Mutating a nanobody against a Pseudoalteromonas Fis family transcriptional regulator

Target sequence: MRKTDKKKDNTLRKALTRFCNEHCEPLSGFEWLTHVIDWQRADNIKVIVVFTTDEQLRSFLGSQMRPQLEAQLMAVLKAEDLAMHNPKKQIVYDTEQQCKVGHNGNWARRLSHL

Starting nanobody (VHH): QLQLVESGGGLVQPGGSLRLSCEASGFTVSNYTNGWYRQAPGKQRELVAFIYRRGTTDYADSVKGRFTISRDNAKNTVYLQMNSLRPEDTAIYYCATYGSPFVLAPNLQLYWGKGTPVTVSS

In silico complex, binder last:
Amino acid sequence: MRKTDKKKDNTLRKALTRFCNEHCEPLSGFEWLTHVIDWQRADNIKVIVVFTTDEQLRSFLGSQMRPQLEAQLMAVLKAEDLAMHNPKKQIVYDTEQQCKVGHNGNWARRLSHL
Amino acid sequence: QLQLVESGGGLVQPGGSLRLSCEASGFTVSNYTNGWYRQAPGKQRELVAFIYRRGTTDYADSVKGRFTISRDNAKNTVYLQMNSLRPEDTAIYYCATYGSPFVLAPNLQLYWGKGTPVTVSS
Repeated sequence: MRKTDKKKDNTLRKALTRFCNEHCEPLSGFEWLTHVIDWQRADNIKVIVVFTTDEQLRSFLGSQMRPQLEAQLMAVLKAEDLAMHNPKKQIVYDTEQQCKVGHNGNWARRLSHL
Repeated sequence: QLQLVESGGGLVQPGGSLRLSCEASGFTVSNYTNGWYRQAPGKQRELVAFIYRRGTTDYADSVKGRFTISRDNAKNTVYLQMNSLRPEDTAIYYCATYGSPFVLAPNLQLYWGKGTPVTVSS
């Protein structure tokens, strides 16, 4: 990772941390998020939003909170010069429950495909 | 310097109980997902129990109803209460933690303790 990419990533992580505190933490079952980015192709950024259980995630996905959260996330990324052109593919939802069942709780292994 | 130090393991008869402790330093356990894994000889390390950042607990099917994970935030310590122990529970038990409060690094790594051995035998 180049020095300028590390600085950009640090700035992005701060912006995403504020986004989580303001918009994600009020959501029932939100645990954490992470991003996957190749700074050579930053428009391919993915954001993985993790909830505790499948039931909590399903409730969120069927609610009006989903489009509201996604709009706020896209606005945050746009302010960091990271326009998200295909949010259906670039915003990924997952659960701790699924990682437990599928990957023995190992998120590094589960996310290695992205 | 992040450290996880497990204690409380030992030899116990079938049907007995043990309480494992994991004292953390360098970070606050309640800001993270914490868990217990175990590894029996010749087997892969397997998840036993998690307590997630927001406090929800989860267990492997093989230990449900017998094991209870908890946190004591004042002592910065995670516990695993193990009841009705069986010989198949024999393993080295590892405390583990991953994540940050909200945003994890993309190449997330678990922090592990050194492990505490548990032997269930007559």

The site on this regulator includes a strand from E31 to H35, a helical face around L16 and C20, an acidic loop residue at E25, and a patch running from E96 to W107. Numbering is sequential along each chain rather than by an antibody scheme. All structures and binding effects here are computed, and none has been measured.

Round 1 makes Y52K/V103Y in the nanobody, and the modelled interaction gets far weaker. In the starting design, CDR2 residue Y52 rests on target T52 and E96, while CDR3 residue V103 sits against target L16, T17 and L33. The variant cannot be placed reliably, so its contacts offer no explanation. The starting sequence remains the working design.

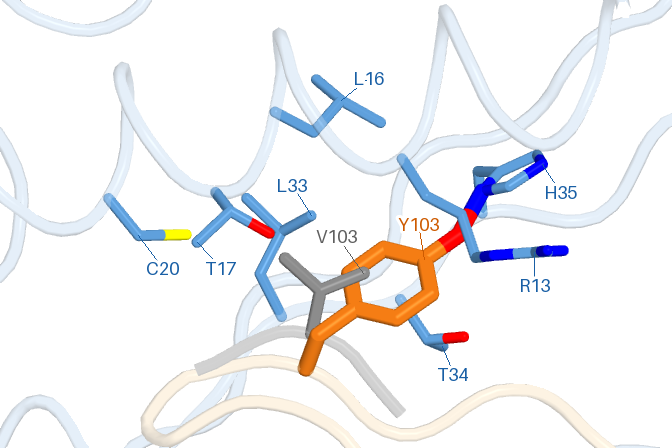
V103Y is shown near target L16, T17 and L33, with the old side chain gray, the new one orange and target residues blue. Throughout, dashed lines are the polar contacts of just the one model drawn; the text goes by what most predictions agree on, which may be fewer bonds.

Round 2, S100G/P101G/P106E in CDR3, strengthens the modelled interaction and becomes the working design. Binder position 106 trades packing on target H35 for a salt bridge to R13. Neither glycine makes a lasting contact, but they may let the loop settle differently, since binder V103 gains target F30 and loses T17. The three effects cannot be separated.

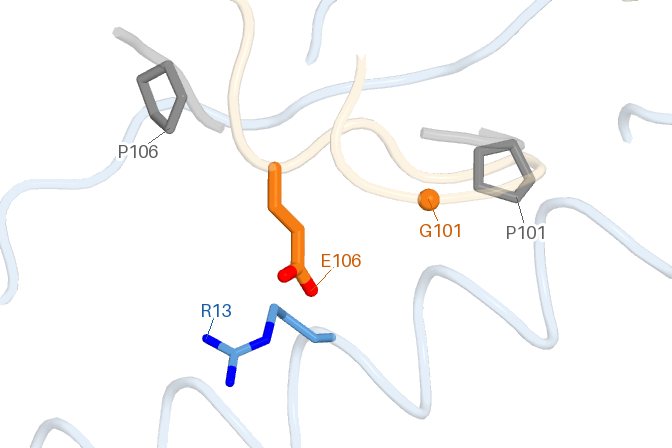
P106E and P101G appear with target R13, the old binder overlaid on the new pose.

Round 3 brings T33I/Y98R, and the design is more likely to bind, by the model. Binder I33, in CDR1, now packs against target E31. R98 replaces the tyrosine's hydrogen bonds with a salt bridge to target E96 and still lies against W107. Target E31 also gains a salt bridge from binder R53 and backbone pairing with G101. Better charge matching and strand pairing may both contribute, and both mutations are kept.

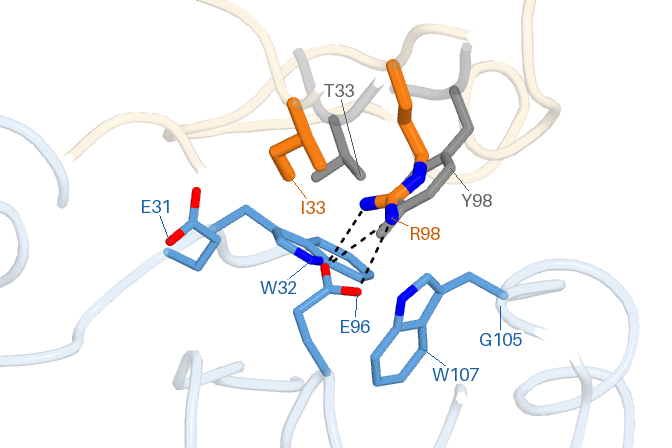
Y98R and T33I are shown with target E31, W32, E96 and W107.

With D58A/G99P in round 4, the modelled interaction gets stronger again. Binder A58 still touches target K100 but gives up the aspartate's salt bridge, and position 99 has no stable contact before or after. The contacts don't explain the gain, though proline might stiffen CDR3 in a useful shape. The pair joins the working design.

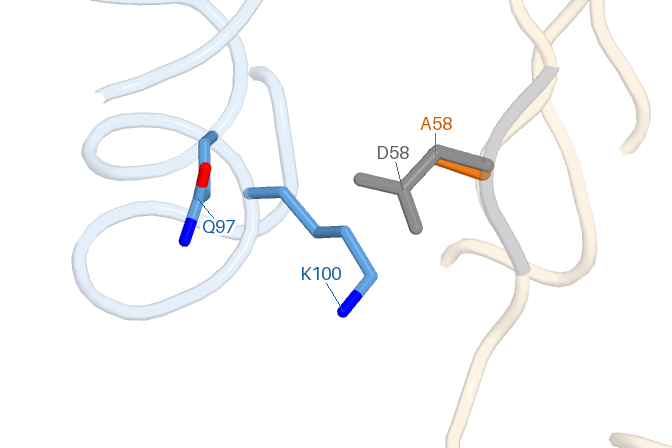
D58A is shown beside target Q97 and K100.

Round 5 tries Y59E/R98L/G100D, which the model finds far less likely to bind, so it is dropped. No dependable structure emerges. Leucine cannot keep binder R98's salt bridge to target E96, and D100 would put an acid near target E31, but both explanations are inferences. Binder Y59 had bonded to target K100 through its backbone.

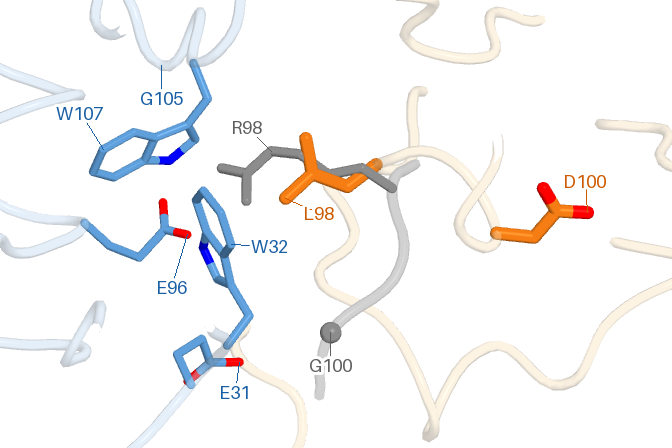
R98L and G100D are overlaid on the earlier pose, near target E31, W32, E96 and W107.

F50S/R54M, in round 6, leaves the modelled interaction about the same and is not adopted. Binder F50 only grazed target G105, but R54 had a salt bridge to target E25 and hydrogen bonds to the backbone of E25, L27 and F30. Neither replacement holds a contact. Perhaps those polar bonds gain little over bonding to water.

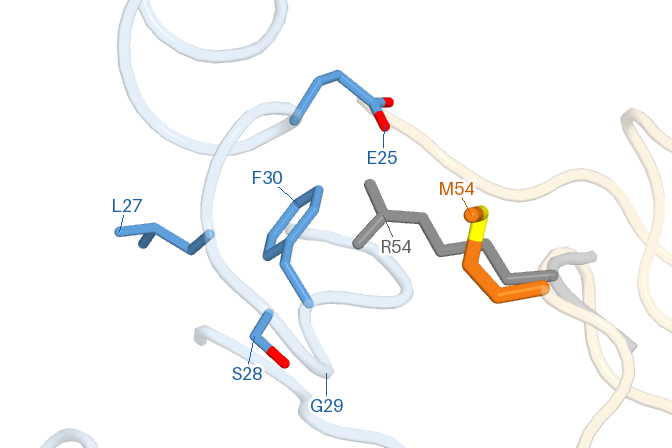
R54M is shown by the target loop containing E25, L27 and F30.

In round 7, G100Y/L108A makes the modelled interaction much weaker. Binder Y100 only brushes the target, and the shortened side chain at 108 keeps target W32 but loses target A108. Binder I33 and R53 also lose contacts with target E31. The tyrosine may displace neighboring loops, though the lost leucine packing could matter too. The working design stands.

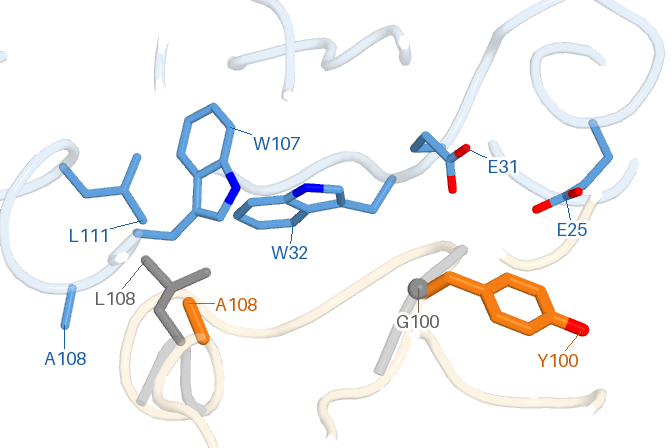
L108A and G100Y appear with target E31, W32, W107 and A108.

Round 8 is T56I/F102V/E106P, and it is less likely to bind, by the model. By this stage CDR3 sits differently in the working design: E106 has no regular partner, and F102 nestles among target R13, L16, T17, C20, L33 and H35. Valine reaches only T17, C20 and L33, probably underfilling that largely hydrophobic pocket. Binder I56 adds contact with target T53 and P106 adds none. The set is discarded.

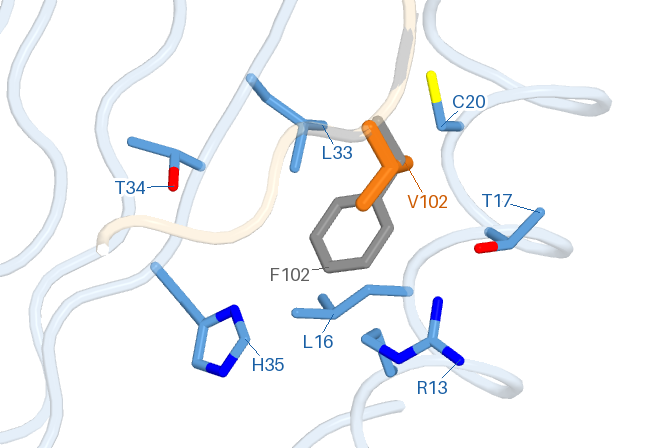
F102V is shown among target R13, L16, T17, C20, L33 and H35.

After R98F/V103E in round 9, the modelled interaction is far weaker, and neither mutation stays. Binder F98 packs against target W32 and W107 but cannot pair with the charge on E96. Binder E103 keeps the backbone bonds to target L33 and T34 while losing valine's contact with W32. Either loss could matter, as could making the binder more negative opposite an acidic site.

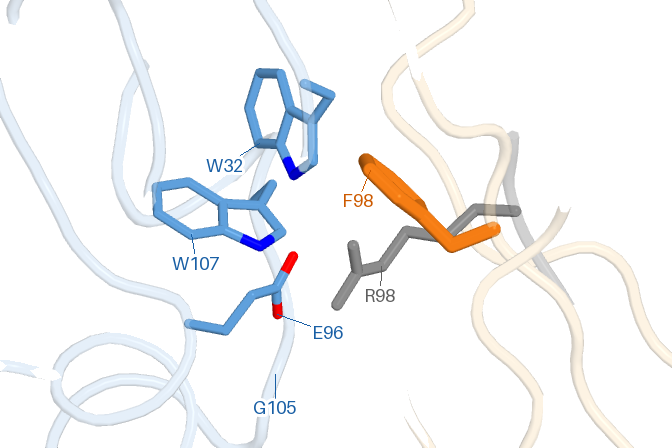
R98F is shown with target W32, E96 and W107.

Round 10, Y32R/V103T/A105P, is about as likely to bind as the working design, by the model, and is not carried forward. Binder position 32 stays out of the interface. T103 loses packing on target W32 but preserves the backbone pairing, while P105, lacking an amide hydrogen, loses alanine's backbone bond to target T34. These small losses appear tolerable in this combination.

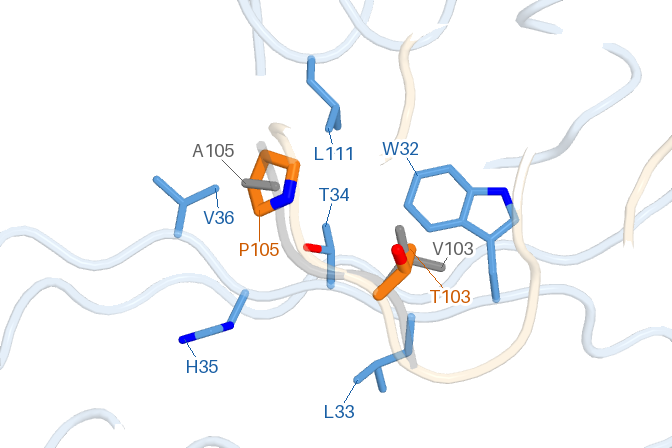
V103T and A105P appear along target W32 through V36.

Round 11 introduces I33E/E106M/L108M, and the modelled interaction weakens sharply. Binder position 33 exchanges packing on target E31 for a negative charge close to target E96, a likely source of repulsion. Binder M106 reaches target V36, but M108 loses most of leucine's packing, and R53 loses its salt bridge to target E31. None of the three is kept.

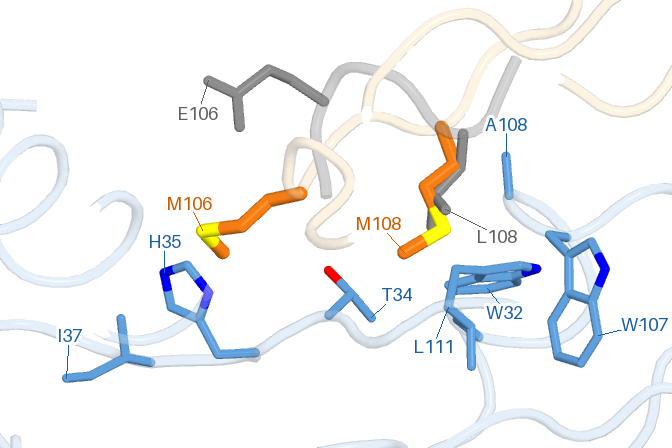
L108M and E106M are shown with target W32, T34, H35 and A108.

R98K/F102D makes the round 12 variant much less likely to bind, by the model, and it is set aside. Binder K98 retains the salt bridge to target E96. D102, however, leaves the pocket that phenylalanine filled, and binder G101 loses its backbone pairing with target E31 and L33. The cost of burying a carboxylate probably forces the loop to rearrange, although the lysine is not tested separately.

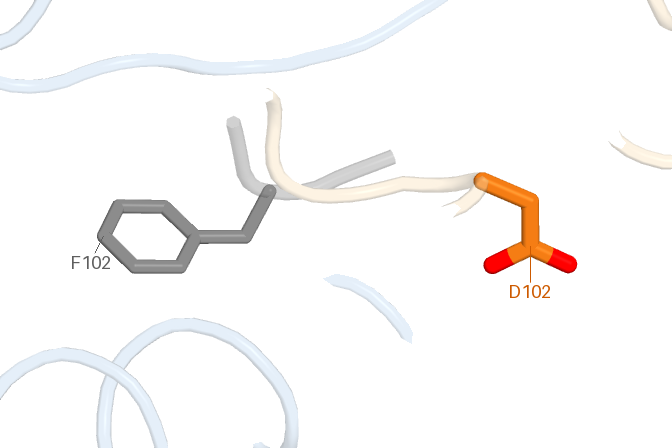
F102D is shown with the old binder overlaid on the new pose and no target residue near enough to draw.

For V29F/A58S/Q109E in round 13, the modelled interaction is essentially unchanged. Binder position 29 has no persistent contact either way, S58 eases away from target K100, and E109 settles against target A108. These look like minor adjustments at the rim, and the working design stays as it is.

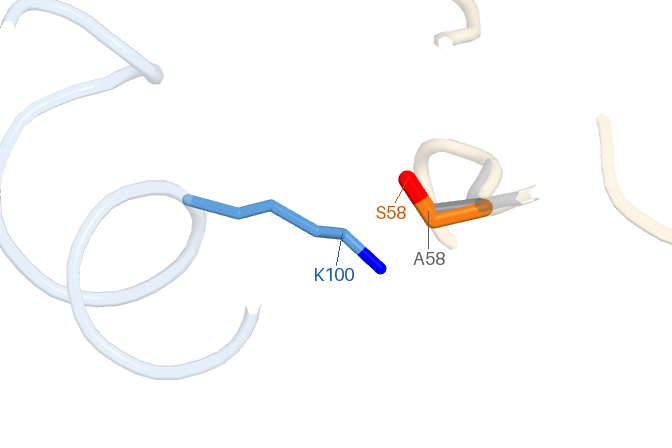
A58S is shown next to target K100.

Round 14 tests I33Y/Y52N/T56N and gives a far weaker modelled interaction. Binder Y52 had spanned target E31, T52 and E96, whereas asparagine hydrogen-bonds to E31 and T52 without reaching E96. Binder Y33 lies on target E96 instead of E31, N56 stays on target T52, and binder R53 loosens its hold on E31. The new polar bonds apparently cannot make up for the disturbed packing, so the set is dropped.

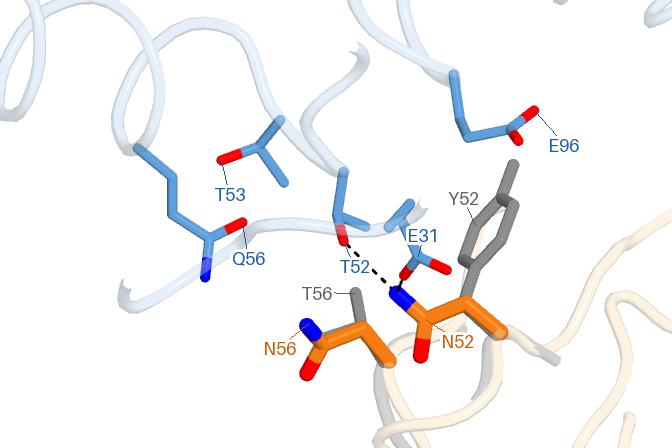
Y52N and T56N appear with target E31, T52, T53 and E96.

By the model, I33V/Y52R in round 15 is far less likely to bind, and it is not retained. Binder R52 gains a salt bridge to target E31 and a hydrogen bond to T52 but leaves E96, and the smaller V33 hardly reaches E31. Binder framework residues Y37, R45 and L47 lose their hydrogen bonds to target N104, suggesting that the nanobody shifts as a whole.

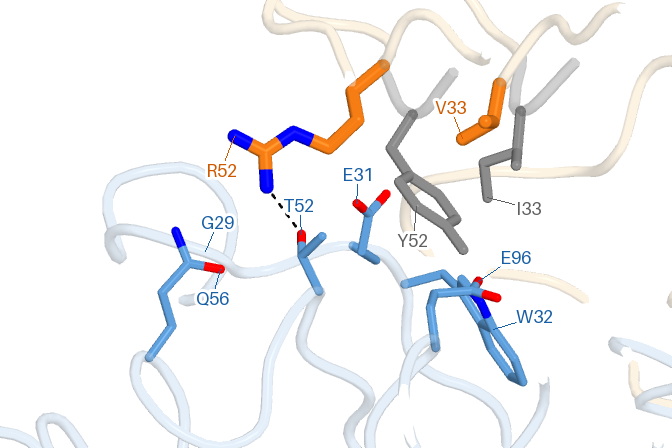
Y52R and I33V are shown with target E31, W32, T52 and E96.

Round 16 makes G101T/E106N, which greatly weakens the modelled interaction. Binder G101 had paired its backbone with target E31 and L33, while threonine only skims that region, and binder F102 loses target H35. There may be no room for a branched side chain so close to the strand. Binder N106 makes just a glancing contact with target T34. The working design is unchanged.

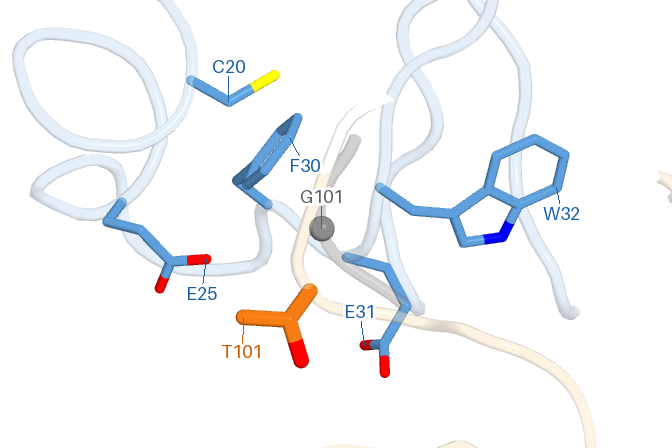
G101T is shown near target C20, E25, F30, E31 and W32.

With R53D/G101I/E106R, the round 17 design is much less likely to bind, by the model, and is discarded. Its position on the target is too uncertain to read contacts from. Plausibly, binder D53 repels target E25 and E31, the arginine's former partners, while I101 obstructs the backbone pairing.

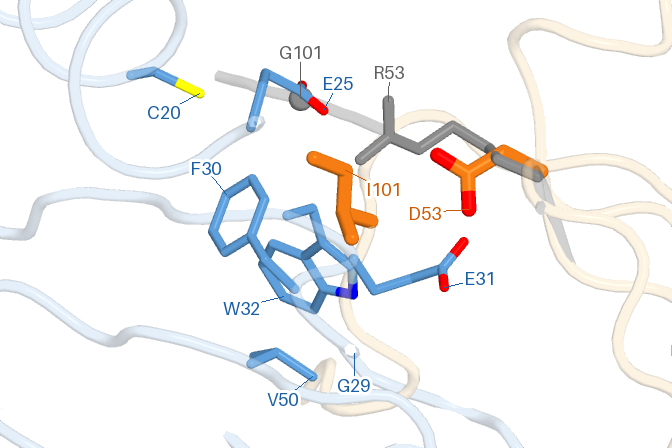
G101I and R53D are overlaid on the earlier pose, near target E25, F30, E31 and W32.

In round 18, T56S/G100Q leaves the modelled interaction far weaker and is not kept. Binder S56 loses most of threonine's contact with target T52, and Q100 gains nothing over glycine. Binder I33 and R53 lose contacts with target E31, just as in round 7. That repeat suggests a large side chain at binder position 100 disturbs its neighbors, although neither round isolates it.

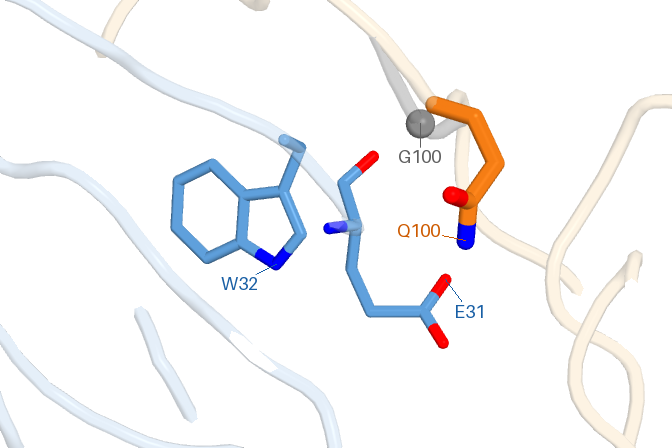
G100Q is shown beside target E31 and W32.

The best design overall is the one from round 4, carrying T33I/D58A/Y98R/G99P/S100G/P101G/P106E. Its modelled interaction is far stronger than that of the starting nanobody, and its interface is predicted with confidence.

Final sequence: QLQLVESGGGLVQPGGSLRLSCEASGFTVSNYINGWYRQAPGKQRELVAFIYRRGTTAYADSVKGRFTISRDNAKNTVYLQMNSLRPEDTAIYYCATRPGGFVLAENLQLYWGKGTPVTVSS

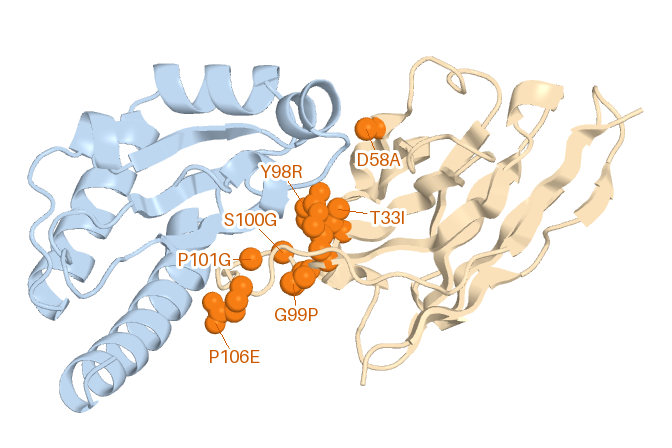
The whole final complex shows the target in pale blue and the binder in pale orange, with side chains that differ from the start as orange spheres.

Since the mutations all came in groups, preferences at single positions are inferences. The predictions favor a CDR3 that lies along the target's E31 to T34 strand, bonded through the backbones of binder G101, V103 and A105. That arrangement seems to want glycine at 100 and 101, a large hydrophobic residue like F102 between the target's helix and strand, and leucine at 108 against target W32 and A108.

Around that core, the predictions favor positive charge at binder 53, facing target E25 and E31, and at binder 98, facing target E96. They also favor binder I33 and an aromatic Y52 packed on target E31, with the framework bonds to target N104 intact. Binder positions 29, 32, 50, 54, 58, 105 and 109 tolerate the substitutions tried, and 103 accepts threonine. The changes to avoid, by the model, are acids at binder 33, 53, 102 or 103, bulk at 100 or 101, a smaller residue at 102, and trading the ring of Y52 for a polar or charged side chain, even one that makes new bonds.